Reading a nanobody interface on Spo0A

The starting design is a nanobody set against the sporulation initiation factor Spo0A from Erysipelotrichaceae. Its CDR1 and CDR2 loops lie on the target's helices, while CDR3 reaches across to a neighboring loop.

Target sequence: MEDVIMQQIVNIIAKDENRREEEVYQDMCVAIDCAYDHEDASIREQWRKIPHAQDKPTPQEVIAYFADNLQVHSNVRNFQK

Starting nanobody: QVQLQESGGGLVQAGGSLRLSCAASGGTFFIVQMAWFRQAPGKAREFAAGIRTVSGSTDYEDSVKGRFTISRDNAKNTMYLQMNSLKPEDTAVYYCAAARTYARTSERLQRRVDYWGKGTQVTVSS

Predicted structure:
């Protein structure tokens, strides 16, 4: 379920940015890794709240978390970095 | 489910060469890192070499640098490990590993591996 949605999101971003889909997805993964291990503890604490099956959240889990949040002002751009 | 199949292991004399292959099948779009880990008799499984699937960036454990070369054929979803100048201490079961998330270090990658192959035995005789 989440993988299908992720592929659609990646396709849209890749077209908008004239980039390969695989590059878009990998940049999301790199951005999450950086945020999850960020030097600023407050940033790390926010990212630790995101439910994850493994050691840290996937892009799919991040998007599901923010899509389910009623008050979160998130966008795909933030976790690509 | 992603499945990983290693091949190319065997018996070789010290100084010799082997090439390992790992074919990945299933939903591989979300695999962002692949790696070879190895487990010598009586030792813990340890990182040997890794590669990012898109950029092709590689990383090597110090004891194999200059002797091992990791590569990947994106079209075939197959990762290779060219092992040259083999030493008896390279004797181990070599495991293909794949991860859906990026890890900056080999230590973090081991905890983030989502899929493991069954392993292929490499034996280097002196």
């Amino acid at each position: 379920m989440e993988d299908v949605i992720m592929q659609q999101i990646v396709n849209i971003i890749a077209k908008d940015e004239n980039r390969r889909e695989e590059e878009v997805y990998q940049d999301m993964c790199v951005a999450i890794d950086c945020a999850y291990d960020h030097e600023d503890a407050s940033i790390r604490e926010q990212w630790r709240k995101i439910p994850h099956a493994q050691d840290k959240p996937t892009p799919q889990e991040v998007i599901a978390y923010f899509a389910d949040n009623l008050q979160v002002h998130s966008n795909v751009r933030n976790f690509q970095k | 489910q992603v499945q990983l199949q290693e091949s190319g292991g065997g018996l070789v004399q010290a100084g010799g060469s082997l090439r390992l292959s790992c074919a990945a099948s299933g939903g591989t779009f979300f695999i962002v890192q692949m790696a070879w880990f190895r487990q010598a008799p009586g030792k813990a499984r340890e990182f040997a070499a890794g590669i990012r699937t898109v950029s092709g960036s590689t990383d090597y454990e110090d004891s194999v640098k200059g002797r091992f070369t990791i590569s990947r054929d994106n079209a075939k979803n197959t990762m290779y490990l060219q092992m040259n100048s083999l030493k008896p201490e390279d004797t181990a079961v070599y495991y293909c590993a794949a991860a859906r998330t990026y890890a900056r270090t080999s230590e973090r990658l081991q905890r983030r591996v989502d899929y493991w192959g069954k392993g292929t035995q490499v034996t280097v005789s002196s």

Residues are numbered sequentially along each chain, not by an antibody scheme. In CDR1, F29 rests against target Q7, E21 and E22, F30 against D3, M6, Q7 and Y25, and V32 against Y25 and C29. V54 in CDR2 meets target E22, E23 and Q26. CDR3 lays Y102 on a helix and uses R100, R104, R108 and R112 to pair with target aspartates.

Every gain, loss or tie described here, like every structure, is a computed estimate rather than a measurement. Each round makes substitutions in the nanobody and compares the result with the baseline, the best design up to that point.

Round 1 combines F30R, R111K and D114E, and the variant comes out far behind in the prediction. It cannot be placed reliably on the target, so its contacts are unknown. Putting a charge where F30 lay against target M6 and Y25 may be costly, but the CDR3 changes could also be responsible.

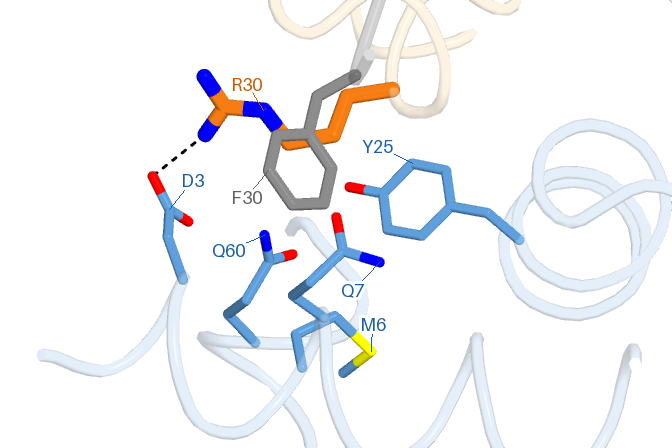
F30R near target D3, M6, Q7 and Y25, with the old side chain in gray, the new one in orange and target residues in blue. These views use one predicted model apiece and draw its polar contacts as dashes; some don't hold up in repeat predictions, and the text doesn't count them.

Round 2 makes R100K, which ranks worse. Arginine formed a salt bridge with target D3, and the lysine variant has no dependable placement. Lysine keeps the charge, so arginine's reach or broader hydrogen-bonding group may matter here.

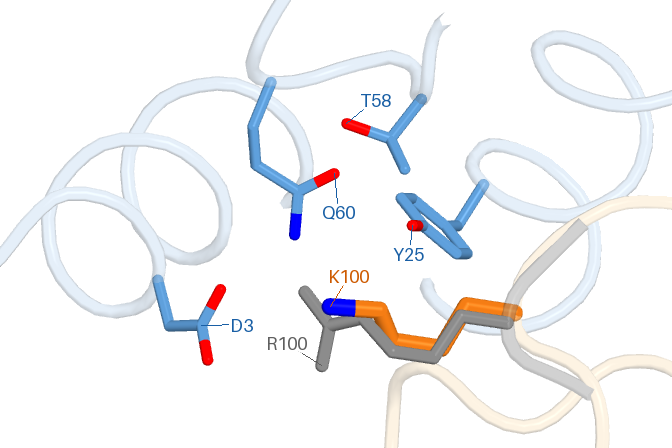
R100K with target D3, Y25, T58 and Q60.

Round 3 brings together F30S, Y102F and R112N, and the result is expected to be a stronger binder. S30 keeps only target Y25 from the old ring's contacts, while neighboring F29 moves from E21 and E22 onto the hydrophobic M6 and V10. F102 trades target V30 and D33 for Q26, keeping C29 and a backbone hydrogen bond to K56. N112 just grazes target Q54, giving up salt bridges to D33 and D55 but also ending an unfavorable approach to the positive K56. This round cannot apportion the credit, and all three substitutions enter the baseline.

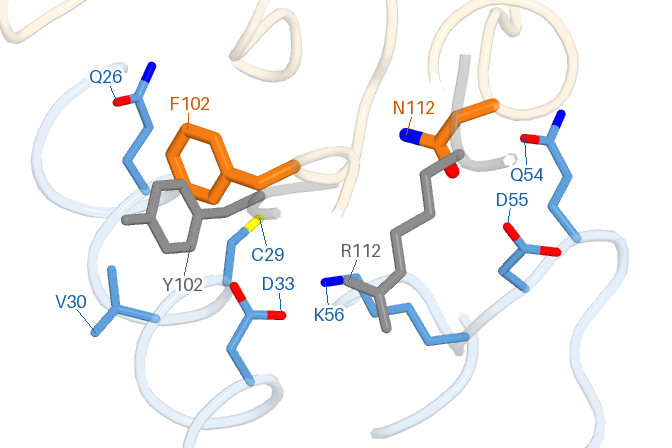
Y102F and R112N with target Q26, C29, D33, Q54, D55 and K56.

Round 4 pairs T53S with D114S and comes out ahead in the prediction. Both positions lose a hydrogen bond, to target Q26 and Q54 respectively. Elsewhere, though, R111 settles against target D55, and N112 lies against Q54 and hydrogen-bonds to D55, while R108 loses its salt bridge there. The benefit may be indirect, with CDR3 fitting the target loop more closely. Both serines carry forward.

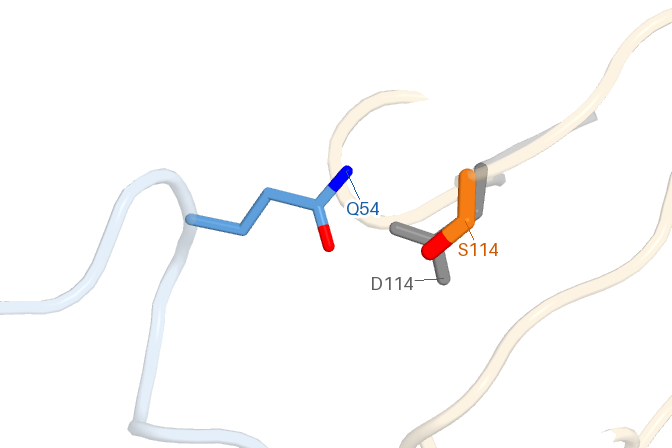
D114S beside target Q54.

In round 5, F102N is predicted to stabilize the complex. The ring lay against target Q26 and C29, with a backbone hydrogen bond to K56. Asparagine instead hydrogen-bonds to Q26 and D33. Its amide can both donate and accept, which plausibly suits this polar stretch of helix better than a ring does. N102 joins the baseline.

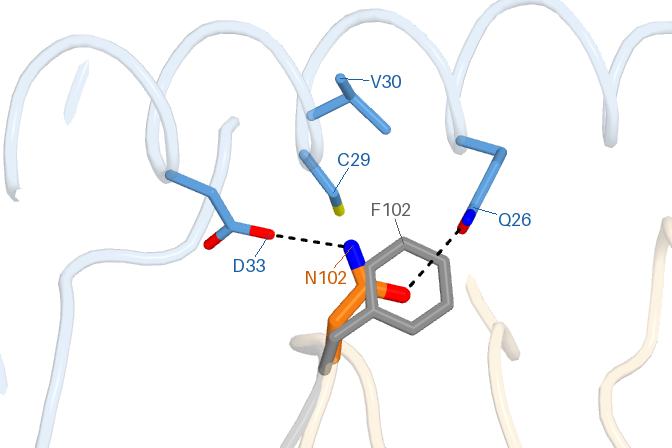
F102N with target Q26, C29, V30 and D33.

Round 6 tries F29N with R111G, a pair predicted to be very harmful. No trustworthy arrangement of the complex emerges. The variant removes both the ring covering target M6, Q7, V10 and Y25 and the arginine paired with D55, and either loss could matter. The baseline stands.

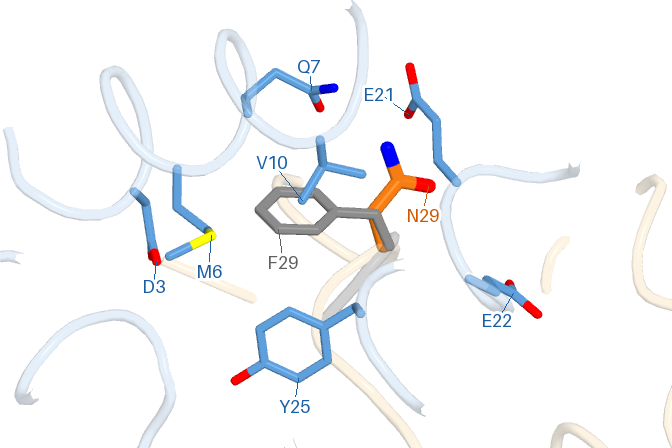
F29N, laid onto the earlier design's pose, with target M6, Q7, V10 and Y25.

Round 7 makes F29L alone, and it ranks far worse. Leucine still reaches target Q7, V10 and Y25 but loses M6, and R111 no longer rests against D55. Hydrophobicity alone seems insufficient, and the patch probably needs the breadth of an aromatic ring.

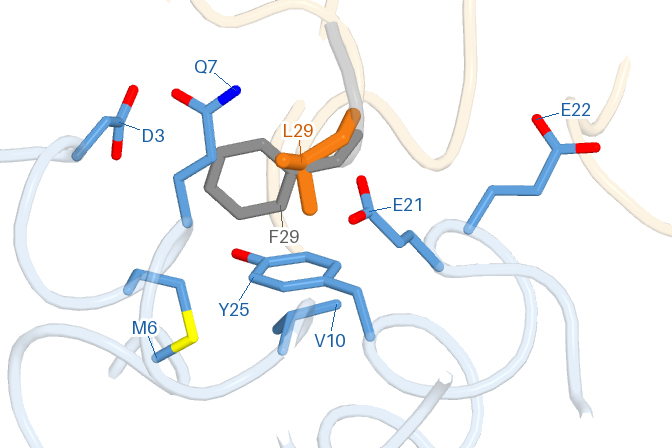
F29L with target M6, Q7, V10 and Y25.

With F29V and S114D, round 8 gives what is expected to be a much weaker binder. V29 touches target Q7, V10 and E21 and makes a backbone hydrogen bond to Q7, but leaves M6 and Y25. D114, like the serine, only brushes target Q54. R100 regains its salt bridge to target D3, while N102 loses its bond to D33. This fits a need for a ring at 29, though D114 may contribute.

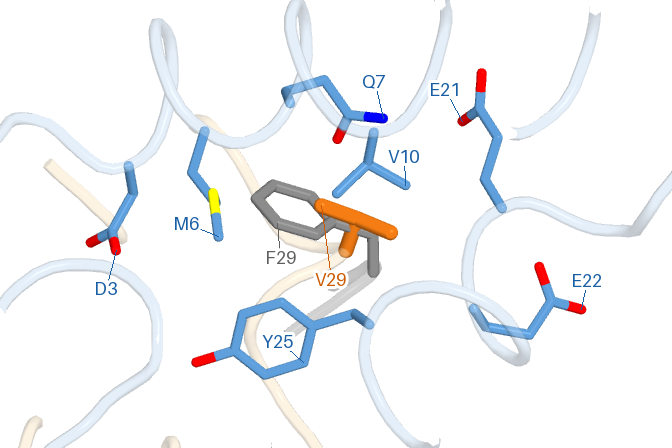
F29V with target M6, Q7, V10, E21 and Y25.

Round 9 makes S30F, which is predicted to destabilize the complex severely. Serine touched only target Y25, and the restored ring adds D3, M6 and Q7. However, F29 loses target M6, R100 leaves T58 for D3, and N112 slips off Q54. The two rings appear to compete for one patch, so more contact at one position can mean a poorer fit overall. This single reversal suggests that F30S helped in round 3.

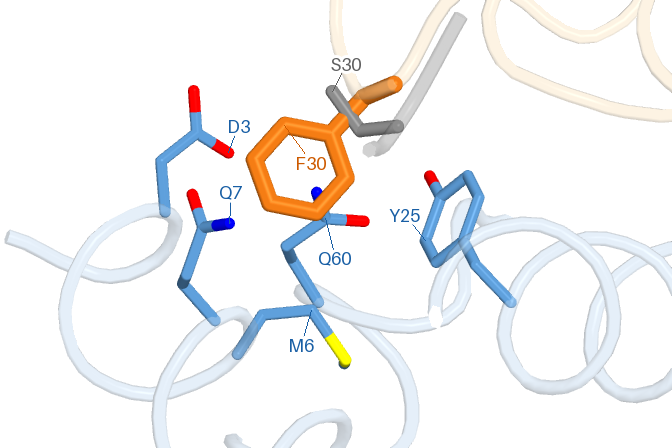
S30F with target D3, M6, Q7 and Y25.

Round 10 introduces S30I and V32W, and the design falls far behind in the prediction. Its position on the target is unresolved. Both substitutions add bulk where small side chains met target Y25, so crowding is a reasonable guess.

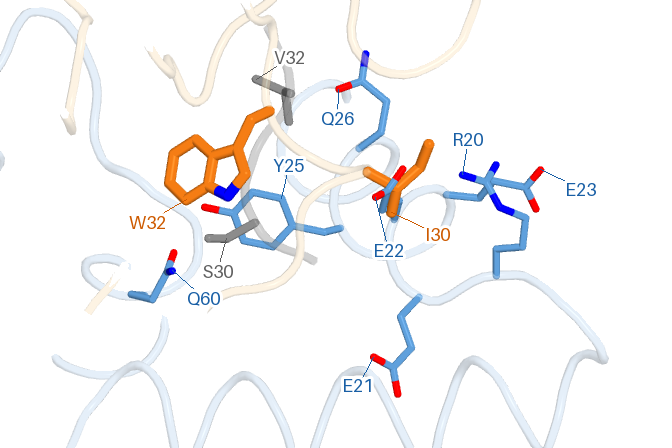
S30I and V32W, laid onto the earlier design's pose, with target E22, Y25, Q26 and Q60.

Round 11 combines S30E and N102D and ranks much worse. E30 keeps target Y25 and gains a hydrogen bond to Q60, but sits near the negative D3. D102 loses the asparagine's bonds to target Q26 and D33 and finds no lasting partner. Repulsion from an already acidic surface could be at work at both sites.

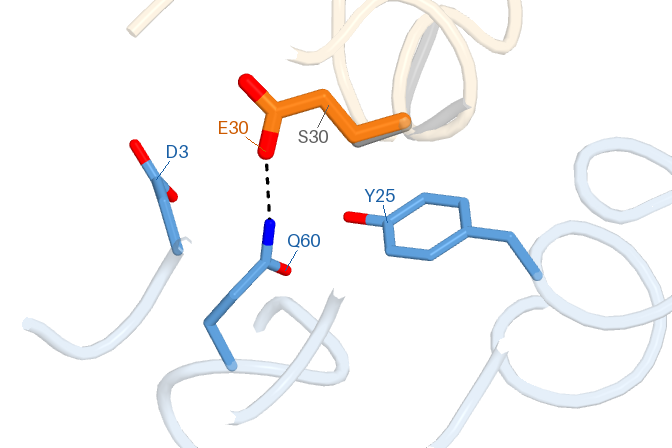
S30E with target D3, Y25 and Q60.

In round 12, S30I, N112L and S114N together are predicted to be highly harmful. The complex is too uncertain to read for contacts. Leucine cannot make the side-chain hydrogen bonds that N112 offered target D55, but the larger residues at 30 and 114 are also suspects.

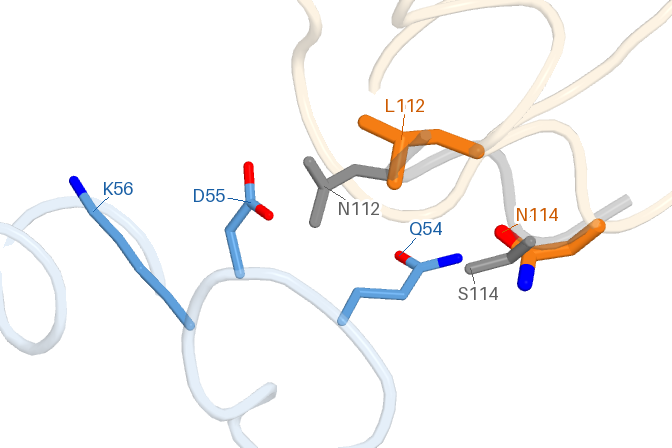
N112L and S114N with target Q54, D55 and K56.

Round 13 pairs F29W with R100V, and a weaker binder is expected. Tryptophan preserves the phenylalanine's contacts and adds a hydrogen bond to target Q7. V100 retains the backbone hydrogen bond to target Y25 but loses T58. That loss may explain the decline, although the larger ring cannot be cleared.

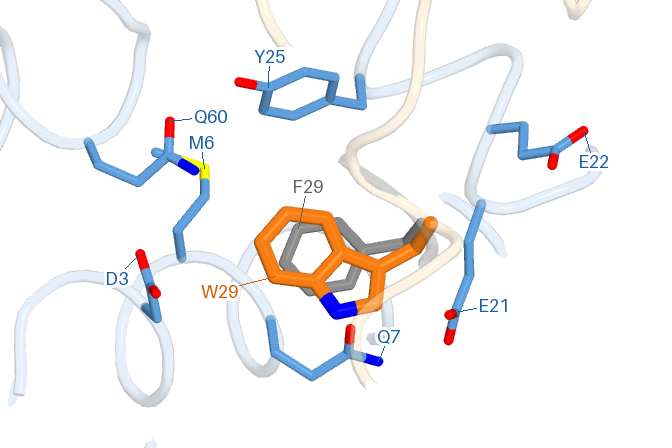
F29W with target M6, Q7 and Y25.

Round 14 tests N102G with Y115F, which comes out well behind in the prediction, by a large margin. Glycine has no side chain to bond with target Q26 and D33, and V32 also loses Q26. Y115 had only a marginal contact with target D3, which F115 lacks. Losing the amide at 102 is the likelier cause, though it is not isolated.

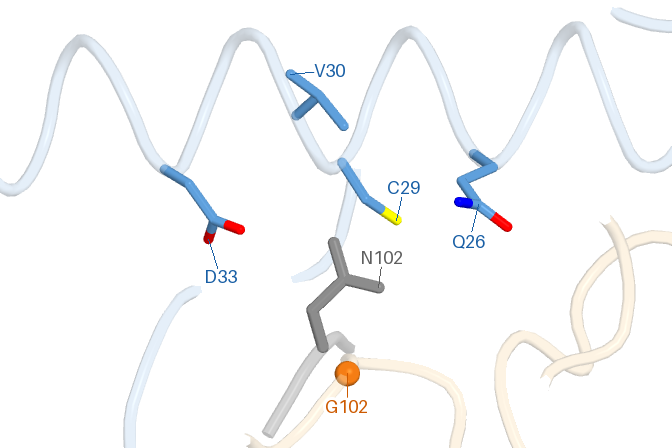
N102G with target Q26, C29, V30 and D33.

Round 15 makes V54E, and it ranks worse. Glutamate keeps the valine's contacts with target E22, E23 and Q26 and adds a salt bridge to R20. It also brings a negative charge close to E22, which apparently costs more than the new pairing returns.

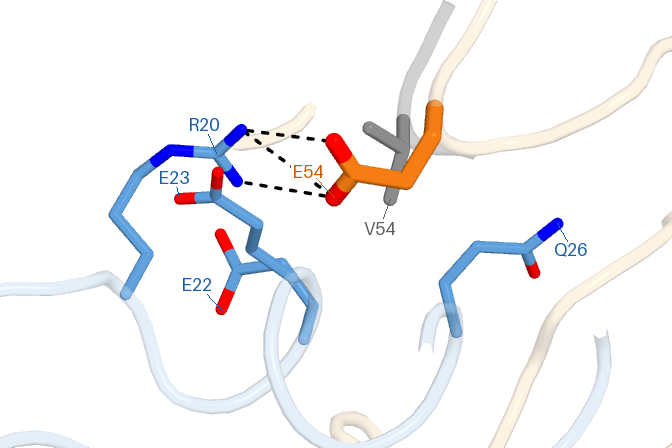
V54E with target R20, E22, E23 and Q26.

Round 16 combines N102Y, R111K and N112R, and the set is predicted to destabilize the complex greatly. No reliable binding geometry is found. The changes replace the amides that bonded to target Q26, D33 and D55 with larger groups and alter the salt bridge to D55, so no single cause can be picked out.

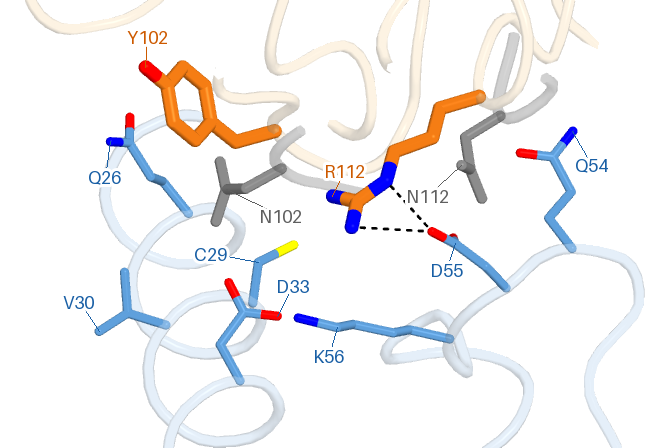
N102Y and N112R with target Q26, D33, Q54, D55 and K56.

In round 17, F29Y is predicted to be harmless, ranking about level with the baseline. Tyrosine covers target M6, Q7, V10 and Y25 as phenylalanine does and also reaches E21. Keeping the six-membered ring seems to be what counts, and the baseline retains F29.

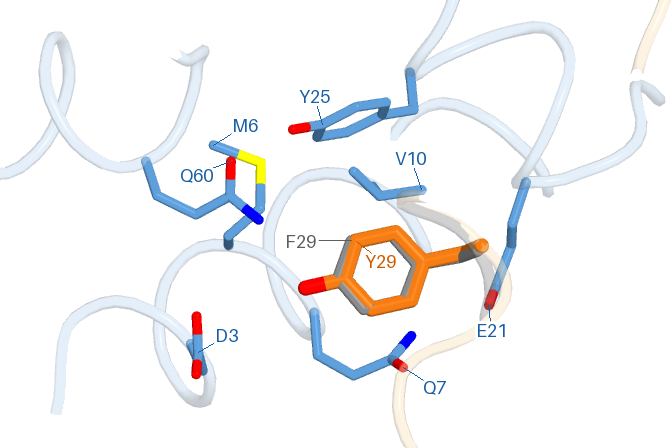
F29Y with target M6, Q7, V10, E21 and Y25.

Round 18 makes S30V, R111H and Y115W, and the variant ranks far worse. V30 touches target Y25 as serine did, while W115 loses the faint contact with D3. H111 only skims target Q54 and D55, forfeiting the salt bridge, and N112 loses a hydrogen bond to D55. A looser hold on this loop may contribute, even though R108 now pairs with D55.

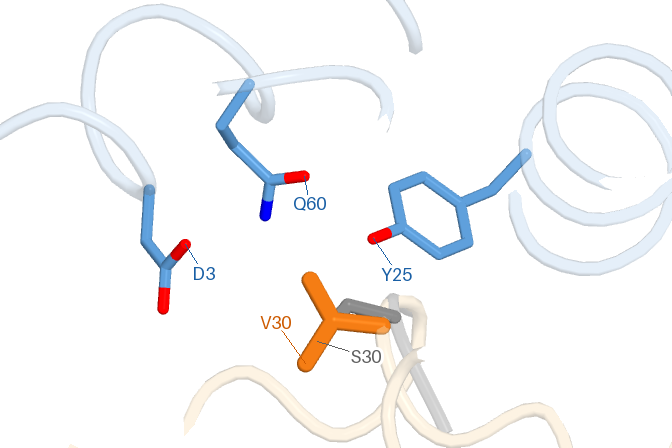
S30V with target D3, Y25 and Q60.

Round 19 pairs S30N with S114V, and the design is expected to bind much more weakly. N30 still touches target Y25 and V114 still grazes Q54, so the local contacts do not explain the result. Elsewhere, R100 leaves target T58 for D3, R111 and N112 lose close contact with D55 and Q54, and R104 approaches the like-charged K56, suggesting that CDR3 shifts.

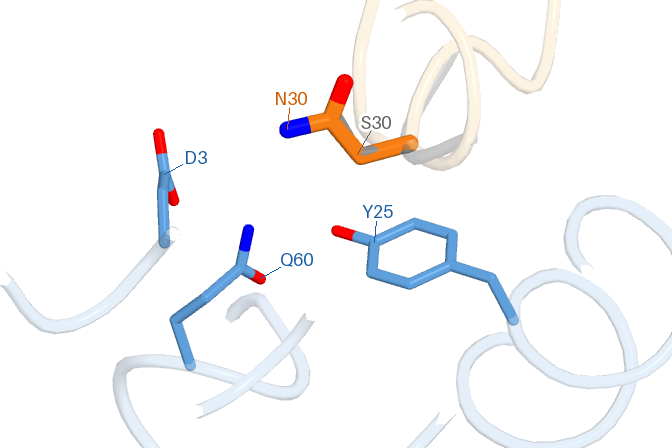
S30N with target D3, Y25 and Q60.

The best design overall is the one from round 5, carrying F30S, T53S, Y102N, R112N and D114S. It ranks far better than the start, and its interface is predicted with confidence.

Final nanobody: QVQLQESGGGLVQAGGSLRLSCAASGGTFSIVQMAWFRQAPGKAREFAAGIRSVSGSTDYEDSVKGRFTISRDNAKNTMYLQMNSLKPEDTAVYYCAAARTNARTSERLQRNVSYWGKGTQVTVSS

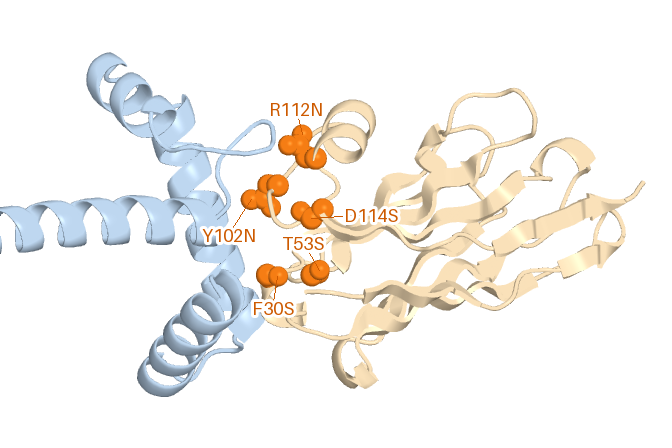
The final complex, with the target in pale blue, the nanobody in pale orange and side chains that differ from the start as orange spheres.

On the target's helices, the predictions favor phenylalanine or tyrosine at binder position 29, covering M6, Q7, V10 and Y25, with a small serine beside it at 30. The favored design keeps valines at 32 and 54 against the helix bearing target Y25 and Q26, and uses asparagine at 102 to bond with Q26 and D33. At the target loop, R100 and T101 rest on T58, R111 pairs with D55, N112 hydrogen-bonds to D55, and the backbone of V113 bonds to Q54. Support for R111, N112 and the serines at 53 and 114 comes only from combined substitutions.

The predictions disfavor losing the ring at 29, adding bulk at 30, replacing R100, and putting acidic side chains near target E22 or, less certainly, D3 and D33. They favor one well-seated ring and well-matched polar groups over simply adding contacts or salt bridges.